Reading a nanobody interface with a bacterial ASCH domain protein

The target is an ASCH domain-containing protein from bacteria. Its site combines strands, neighboring loops and a helical stretch.

Target sequence: MASEPPERGLLIREPYATYLVSGQKRWELRRYPTQVRGRVGIVSRRGWIGTAVLHEVLGPFTLEQLSRPEAQRLHRADPRFLHAYAKGQPLYVWVFTEPEAFETPVPLARPPGSMVWVRLREALPDRCHSPSSPSDEAATPQSPPADEWQ

Starting nanobody sequence: AVQLQASGGGFVQPGGSLRLSCAASGFIFYANSMGWFRQAPGKEREFVSYIIIALVITYYADSVKGRFTISRDNSKNTVYLQMNSLRAEDTATYYCAKTYLKSVGSREPGAFYWGQGTQVTVSS

The two are predicted to dock like this:
């Protein structure tokens, strides 16, 4: 059994999830603030790919403010996607520090739909470790959630 | 570990000026926000000013607007508070802080890590 995972993982579309666990991205842009702080998992279509510390939330800021080079270097968002995502509203900055990338993504079972957070302990395949569980049913893949946010 | 080193306090006559400095380490300086708070003897610590470092977006308590200016130097990981037209009621221990969003729409942040304070005394 691996060490205790963080309670929850943040869903982020690629390539932004990879940028975040590598330290290339420090600012995750969201429509809403959060009270969550501390180390969280980073989850994408690749599975659970690493962790980072949600250090603080800033904002909200306009797209004009977030389009400045100083902000662009921190959030790394594609300007066209960001414009469509924000729909004219200001965005919050979730500040991440202490990134840790896994060498190999950890496979993760998650339901379809648009979600912000995943309960990592409930989604890990080690739930199949129980004596009653090797239910390796051929699960039909469900449609992935719309990855409209970063 | 986060470290904040405030300096630049002193004694000054009313109408005078001082410049406080706060050197920061232990976090990604330009990705964050920082600010100044102050505490006079027998009073609660109060907000003075803060800055969103990357964007140079600044906020001030009403009592210091027009007299104080917050700024930063990314090459030195340092935030400054230029205090002009000082008054006796500005006498306090000044603390720099790593700040956070207190509530949606708030122009006044919270603080969760404090540097050591620097004394500012404004007296004839």
């Amino acid at each position: 059994m691996a060490s205790e995972p963080p309670e929850r993982g943040l869903l982020i579309r690629e390539p932004y999830a990879t940028y975040l666990v590598s330290g290339q991205k420090r600012w995750e842009l969201r429509r809403y603030p959060t009270q969550v702080r501390g180390r969280v998992g980073i989850v994408s279509r690749r599975g659970w790919i690493g962790t980072a510390v949600l250090h603080e939330v800033l904002g909200p800021f306009t797209l004009e403010q977030l389009s400045r080079p100083e902000a662009q270097r921190l959030h790394r968002a594609d300007p066209r996607f960001l414009h469509a995502y924000a729909k004219g509203q200001p965005l919050y900055v979730w500040v991440f520090t202490e990134p840790e990338a896994f060498e190999t993504p950890v496979p993760l079972a998650r339901p379809p739909g648009s979600m912000v957070w995943v309960r990592l302990r409930e989604a890990l395949p080690d739930r199949c470790h129980s004596p009653s569980s090797p239910s390796d049913e051929a699960a039909t893949p469900q449609s992935p959630p719309a990855d409209e946010w970063q | 570990a986060v470290q904040l080193q405030a300096s630049g306090g002193g004694f000054v006559q009313p109408g005078g000026s001082l410049r406080l400095s706060c050197a920061a380490s232990g976090f990604i300086f330009y990705a964050n926000s920082m600010g100044w708070f102050r505490q006079a003897p027998g009073k609660e610590r109060e907000f003075v000013s803060y800055i969103i470092i990357a964007l140079v977006i600044t906020y001030y308590a009403d009592s210091v607007k027009g007299r104080f200016t917050i700024s930063r130097d990314n090459s030195k990981n340092t935030v400054y508070l230029q205090m002009n037209s000082l008054r006796a009621e500005d006498t306090a221990t000044y603390y720099c802080a790593k700040t956070y969003l207190k509530s949606v729409g708030s122009r006044e942040p919270g603080a969760f890590y404090w540097g050591q304070g620097t004394q500012v005394t404004v007296s004839s």

The target's strands contribute Trp27, His55 to Leu58 and Tyr92, its loops Pro33, Gly59, Phe61 and Arg68, and its helices Gln65, Leu66, Glu70 and Leu74. Numbering runs sequentially along each chain, without an antibody scheme.

All structures and effects on binding here are computed, not measured. Each trial edits the binder, working from the running best, initially the starting nanobody.

1. Q: In CDR1, Ala31 hydrogen-bonds through its backbone to target Trp27, and Ser33 grazes target Leu58. What follows from Ala31 to Tyr and Ser33 to Arg?

A: Computed binding goes down sharply, and the binder cannot be placed reliably. Two bulky replacements may crowd the target's strands.

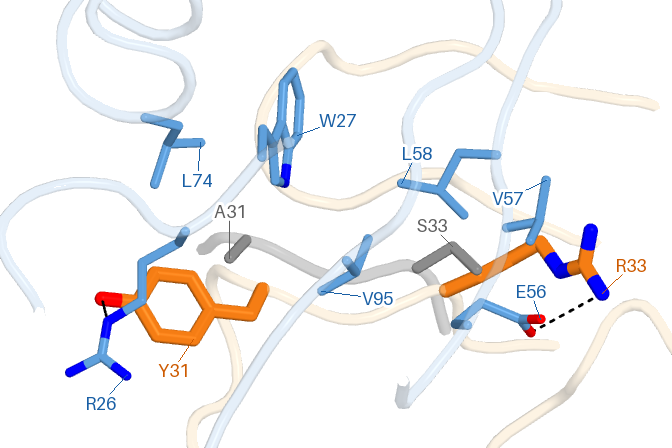
Ala31 to Tyr and Ser33 to Arg, with old side chains gray, new ones orange, and target residues including Trp27 and Leu58 blue. The close-ups each come from a single predicted structure, whose polar contacts are dashed; the text follows the consensus of the predictions, so the two can differ.

2. Q: In CDR2, Ile52 rests against target Phe61 and Ala54 against target Trp27. How do Ile52 to Val and Ala54 to Trp fare?

A: They are predicted to be strongly deleterious, leaving no dependable structure. Tryptophan may not fit where a methyl group sits, though shortening Ile52 could also matter.

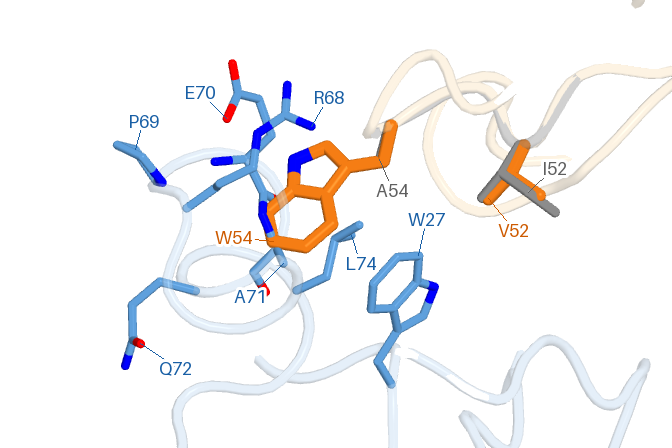
Ala54 to Trp and Ile52 to Val, with target Trp27, Glu70 and Ala71.

3. Q: In CDR3, Leu101 makes backbone hydrogen bonds to target Glu56 and Val57 and touches target Val57 and Tyr92. Val104 meets target Pro33 and Tyr92. What about Leu101 to Arg and Val104 to Gly?

A: The pair is computed to be very unfavorable. The new contacts are uncertain, but lost hydrophobic packing around target Tyr92 is a plausible cause.

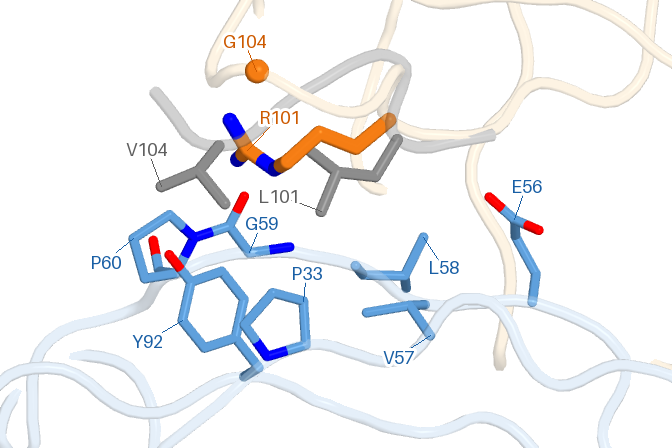
Leu101 to Arg and Val104 to Gly, with target Pro33, Val57 and Tyr92.

4. Q: Tyr30 in CDR1 leans on target Leu74, while Phe112 in CDR3 has no consistent partner. What do Tyr30 to Trp and Phe112 to Leu do?

A: Computed binding goes down, so the start remains the running best. Without a trustworthy arrangement, contacts cannot explain the loss.

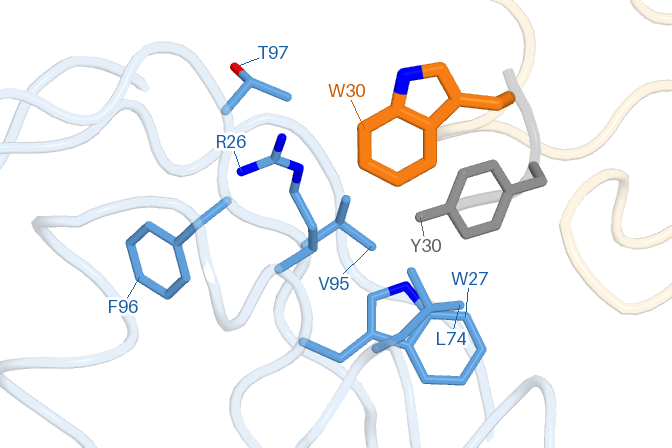
Tyr30 to Trp, with target Arg26, Trp27 and Leu74.

5. Q: Leu55 in CDR2 touches target Trp27, Phe61, Arg68 and Ala71, its backbone bonding to that arginine. Binder Val104 meets target Pro33 and Tyr92. How do Leu55 to Val and Val104 to Tyr fare?

A: They are predicted to be strongly beneficial and become the running best. The binder shifts, setting Val55 against target Trp27, Phe61 and Gln65. Tyr104 keeps valine's partners, adds target Val57 and Gly59, and hydrogen-bonds to the latter's backbone. A broad ring with a polar tip plausibly suits this mix of nonpolar surface and exposed backbone, although neither edit is tested alone.

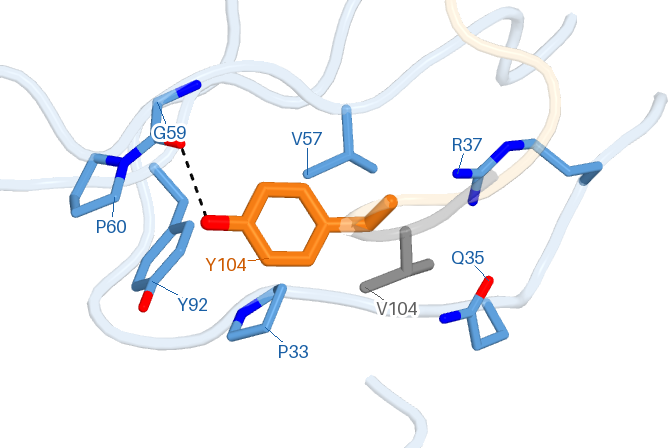
Val104 to Tyr, with target Pro33, Val57, Gly59 and Tyr92.

6. Q: Binder Tyr30 now touches target Glu70, Arg73 and Leu74, and Tyr104 covers the target's Pro33 and Tyr92 patch. What follows from Tyr30 to Asn and Tyr104 to Gly?

A: Computed binding goes down steeply, and no reliable complex emerges. Removing both rings probably strips packing from separate parts of the site.

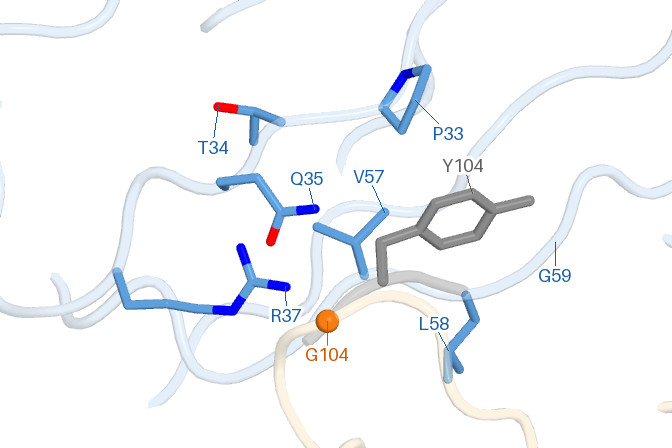
Tyr104 to Gly, with target Pro33, Val57 and Gly59.

7. Q: Val56 in CDR2 contacts target Arg68, and Tyr104 bonds to target Gly59. What about Val56 to Ala and Tyr104 to Asp?

A: The pair is computed to be unfavorable. The binder moves, and neither new residue holds a lasting contact. Both may be too short, and aspartate's charge likely suits the nonpolar patch poorly.

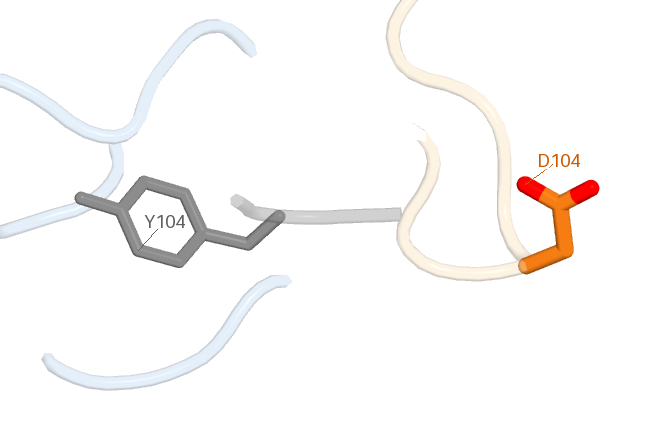
The binder's Tyr104 to Asp edit in close-up.

8. Q: Binder Val55 touches target Trp27, Phe61 and Gln65. Leu101 lies against target Leu58, its backbone bonded to target Glu56. What do Val55 to Leu and Leu101 to Gln do?

A: They are predicted to be strongly deleterious. Leu55 keeps the aromatic partners and regains its backbone bond to target Arg68. Gln101 keeps leucine's contacts and adds a hydrogen bond to target Gly59. However, binder Ile52 leaves target Leu58, and Ala54 leaves target Glu70 and Ala71, so lost packing may outweigh the added bonds.

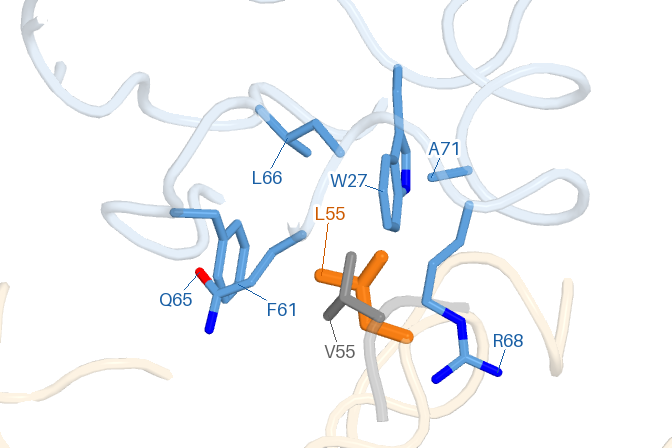
Val55 to Leu, with target Trp27, Phe61 and Arg68.

9. Q: Ile28 in CDR1 brushes target Arg26, while Tyr104 spans target Pro33, Val57, Gly59 and Tyr92. How do Ile28 to Trp and Tyr104 to Glu fare?

A: Computed binding goes far down, with the binder's placement uncertain. Glutamate probably cannot replace the ring's packing, and tryptophan's bulk may contribute.

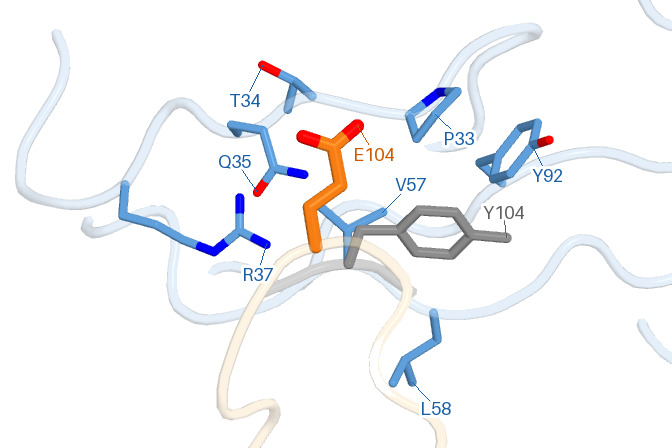
Tyr104 to Glu, with target Pro33, Val57 and Tyr92.

10. Q: Binder Ala54 nestles against target Trp27, Glu70 and Ala71, and Phe112 now touches target His55. What follows from Ala54 to Asn and Phe112 to Gly?

A: The pair is computed to be very unfavorable and yields no dependable structure. Asparagine may crowd a tight space, while glycine may loosen CDR3.

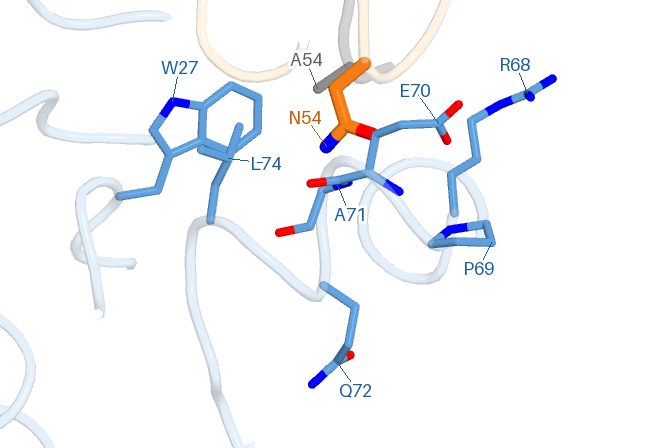
Ala54 to Asn, with target Trp27, Glu70 and Ala71.

11. Q: Binder Val55 sits against target Trp27, Phe61 and Gln65, and Phe112 against target His55. What about Val55 to Leu and Phe112 to Asp?

A: Computed binding goes up sharply, making this the running best. Leu55 touches target Trp27, Phe61 and Leu66, Asp112 hydrogen-bonds to target His55, and binder Lys102 gains a backbone bond to target Arg37. Trial 8 shares the leucine edit, so the accompanying edits separate the outcomes: aspartate plausibly suits the histidine, while Gln101 may be costly.

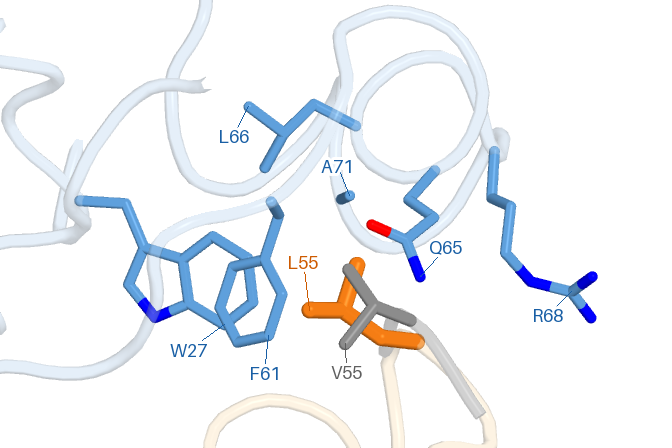
Val55 to Leu, with target Trp27, Phe61 and Leu66.

12. Q: Binder Ile28 skims target Arg26, and Leu55 lies among target Trp27, Phe61 and Leu66. What do Ile28 to Tyr and Leu55 to Gln do?

A: They are predicted to be highly deleterious, and the new contacts are unresolved. A polar amide probably fits that hydrophobic cluster poorly, though Tyr28 may share the blame.

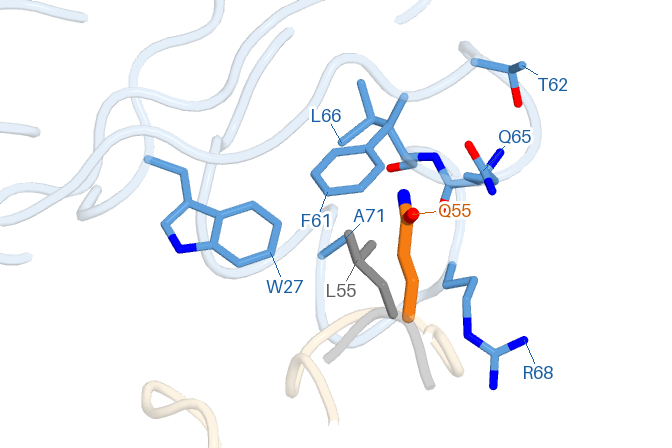
Leu55 to Gln, with target Trp27, Phe61 and Leu66.

13. Q: Binder Tyr30 contacts target Glu70 and Leu74, and Tyr104 contacts target Pro33, Val57, Gly59 and Tyr92. How do Tyr30 to Phe and Tyr104 to Val fare?

A: Computed binding goes down markedly. In a shifted complex, Phe30 retains only target Leu74, and Val104 only target Pro33 and Tyr92. Losing tyrosine's reach to target Gly59 is a likely contributor.

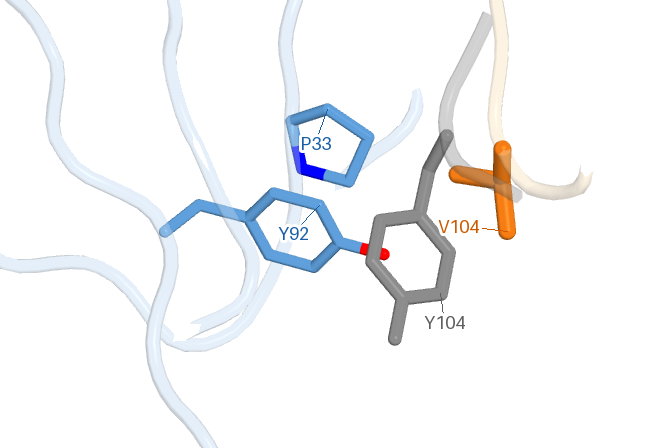
Tyr104 to Val, with target Pro33 and Tyr92.

14. Q: Binder Ala31 touches target Arg26 and Leu74, and Ala54 touches target Trp27 and Glu70. What follows from Ala31 to Val and Ala54 to Gly?

A: The pair is computed to be very unfavorable. The binder resettles with Val31 against target Arg26 and Val95, its backbone bonded to target Trp27, while Gly54 only grazes target Glu70 and Leu74. Adding bulk at one alanine and removing it at the other may upset a close fit.

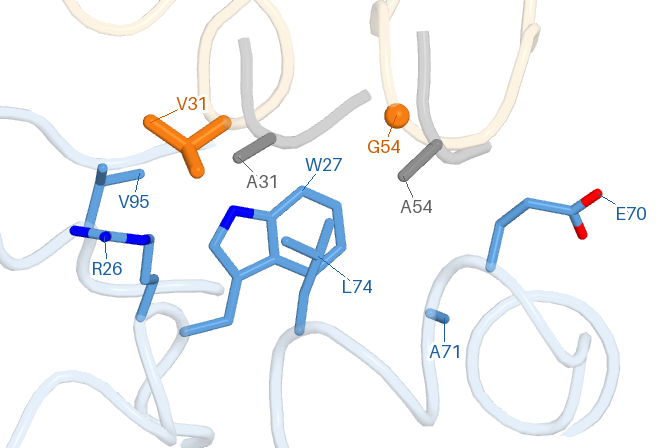
Ala31 to Val and Ala54 to Gly, with target Arg26, Trp27, Glu70 and Val95.

15. Q: In CDR2, Ala54 meets target Trp27 and Glu70, while Tyr59 lightly touches target Phe61. What about Ala54 to Tyr and Tyr59 to Glu?

A: They are predicted to be strongly deleterious, with no reliable placement. As in trial 2, a ring may overfill alanine's space, although the added charge is not tested separately.

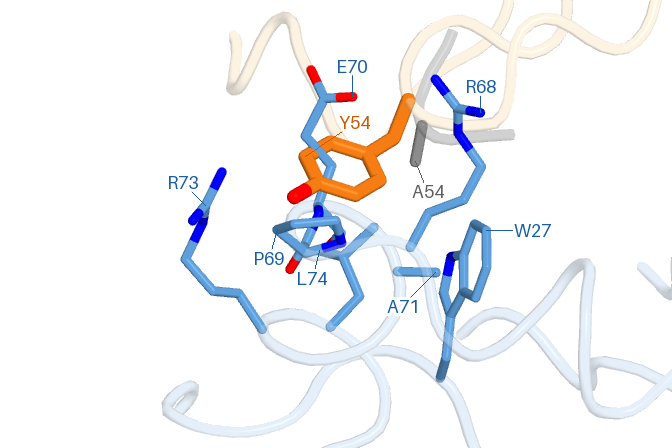
Ala54 to Tyr, with target Trp27, Glu70 and Ala71.

16. Q: Binder Ile52 bridges target Leu58 and Phe61, and Ala54 abuts target Trp27 and Glu70. What do Ile52 to Val and Ala54 to Ser do?

A: Computed binding goes down steeply, and the complex becomes uncertain. Together the edits merely remove a carbon and add a hydroxyl, suggesting that CDR2 depends on precise nonpolar packing.

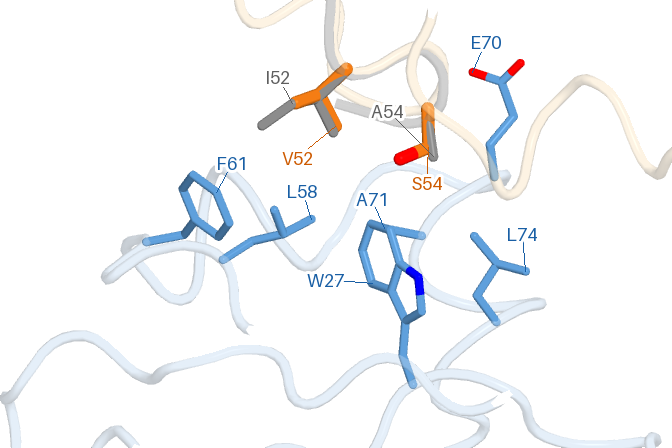
Ala54 to Ser and Ile52 to Val, with target Trp27, Leu58 and Phe61.

17. Q: Binder Tyr30 rests on target Glu70 and Leu74, and Ile57 in CDR2 on target Phe61. How do Tyr30 to Phe and Ile57 to Leu fare?

A: The pair is computed to be unfavorable. Both keep their partners, with Phe30 adding target Arg73 and Leu57 adding target Gln65. Yet the binder shifts, parting Ile52 from target Leu58 and Ala54 from target Glu70. Those same losses occur in trials 8 and 13 and may outweigh local gains.

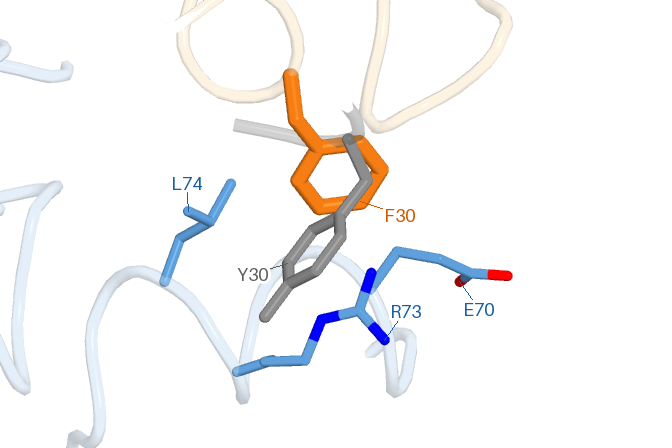
Tyr30 to Phe, with target Glu70, Arg73 and Leu74.

The overall best comes from trial 11 and is predicted to bind far better than the start. With Leu55 restored, it differs only by Val104 to Tyr and Phe112 to Asp.

Final sequence: AVQLQASGGGFVQPGGSLRLSCAASGFIFYANSMGWFRQAPGKEREFVSYIIIALVITYYADSVKGRFTISRDNSKNTVYLQMNSLRAEDTATYYCAKTYLKSYGSREPGADYWGQGTQVTVSS

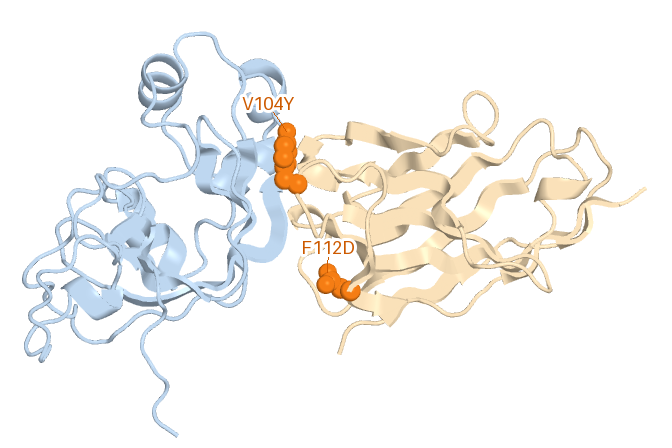
The final complex, with the target pale blue, the binder pale orange, and side chains that differ from the start as orange spheres.

The predictions favor a snug, nonpolar CDR2: Ile52, Leu55 and Ile57 around target Phe61, with valine also workable at binder position 55, and a small Ala54 against target Trp27. In CDR3 they favor tyrosine at 104 to combine packing with a bond to target Gly59, leucine at 101 along the target strand, and aspartate at 112 facing target His55. Binder Tyr30 and Ala31 cover target Leu74, while framework Arg72 and Asn74 give target Glu70 a salt bridge and a hydrogen bond.

Because edits come in pairs, individual preferences remain inferences. The predictions argue against resizing binder Ala54, enlarging Ala31, shortening Ile52, putting polar side chains at 55 or 101, or placing small or acidic ones at 104. They also discourage gaining hydrogen bonds at the expense of CDR2's close packing.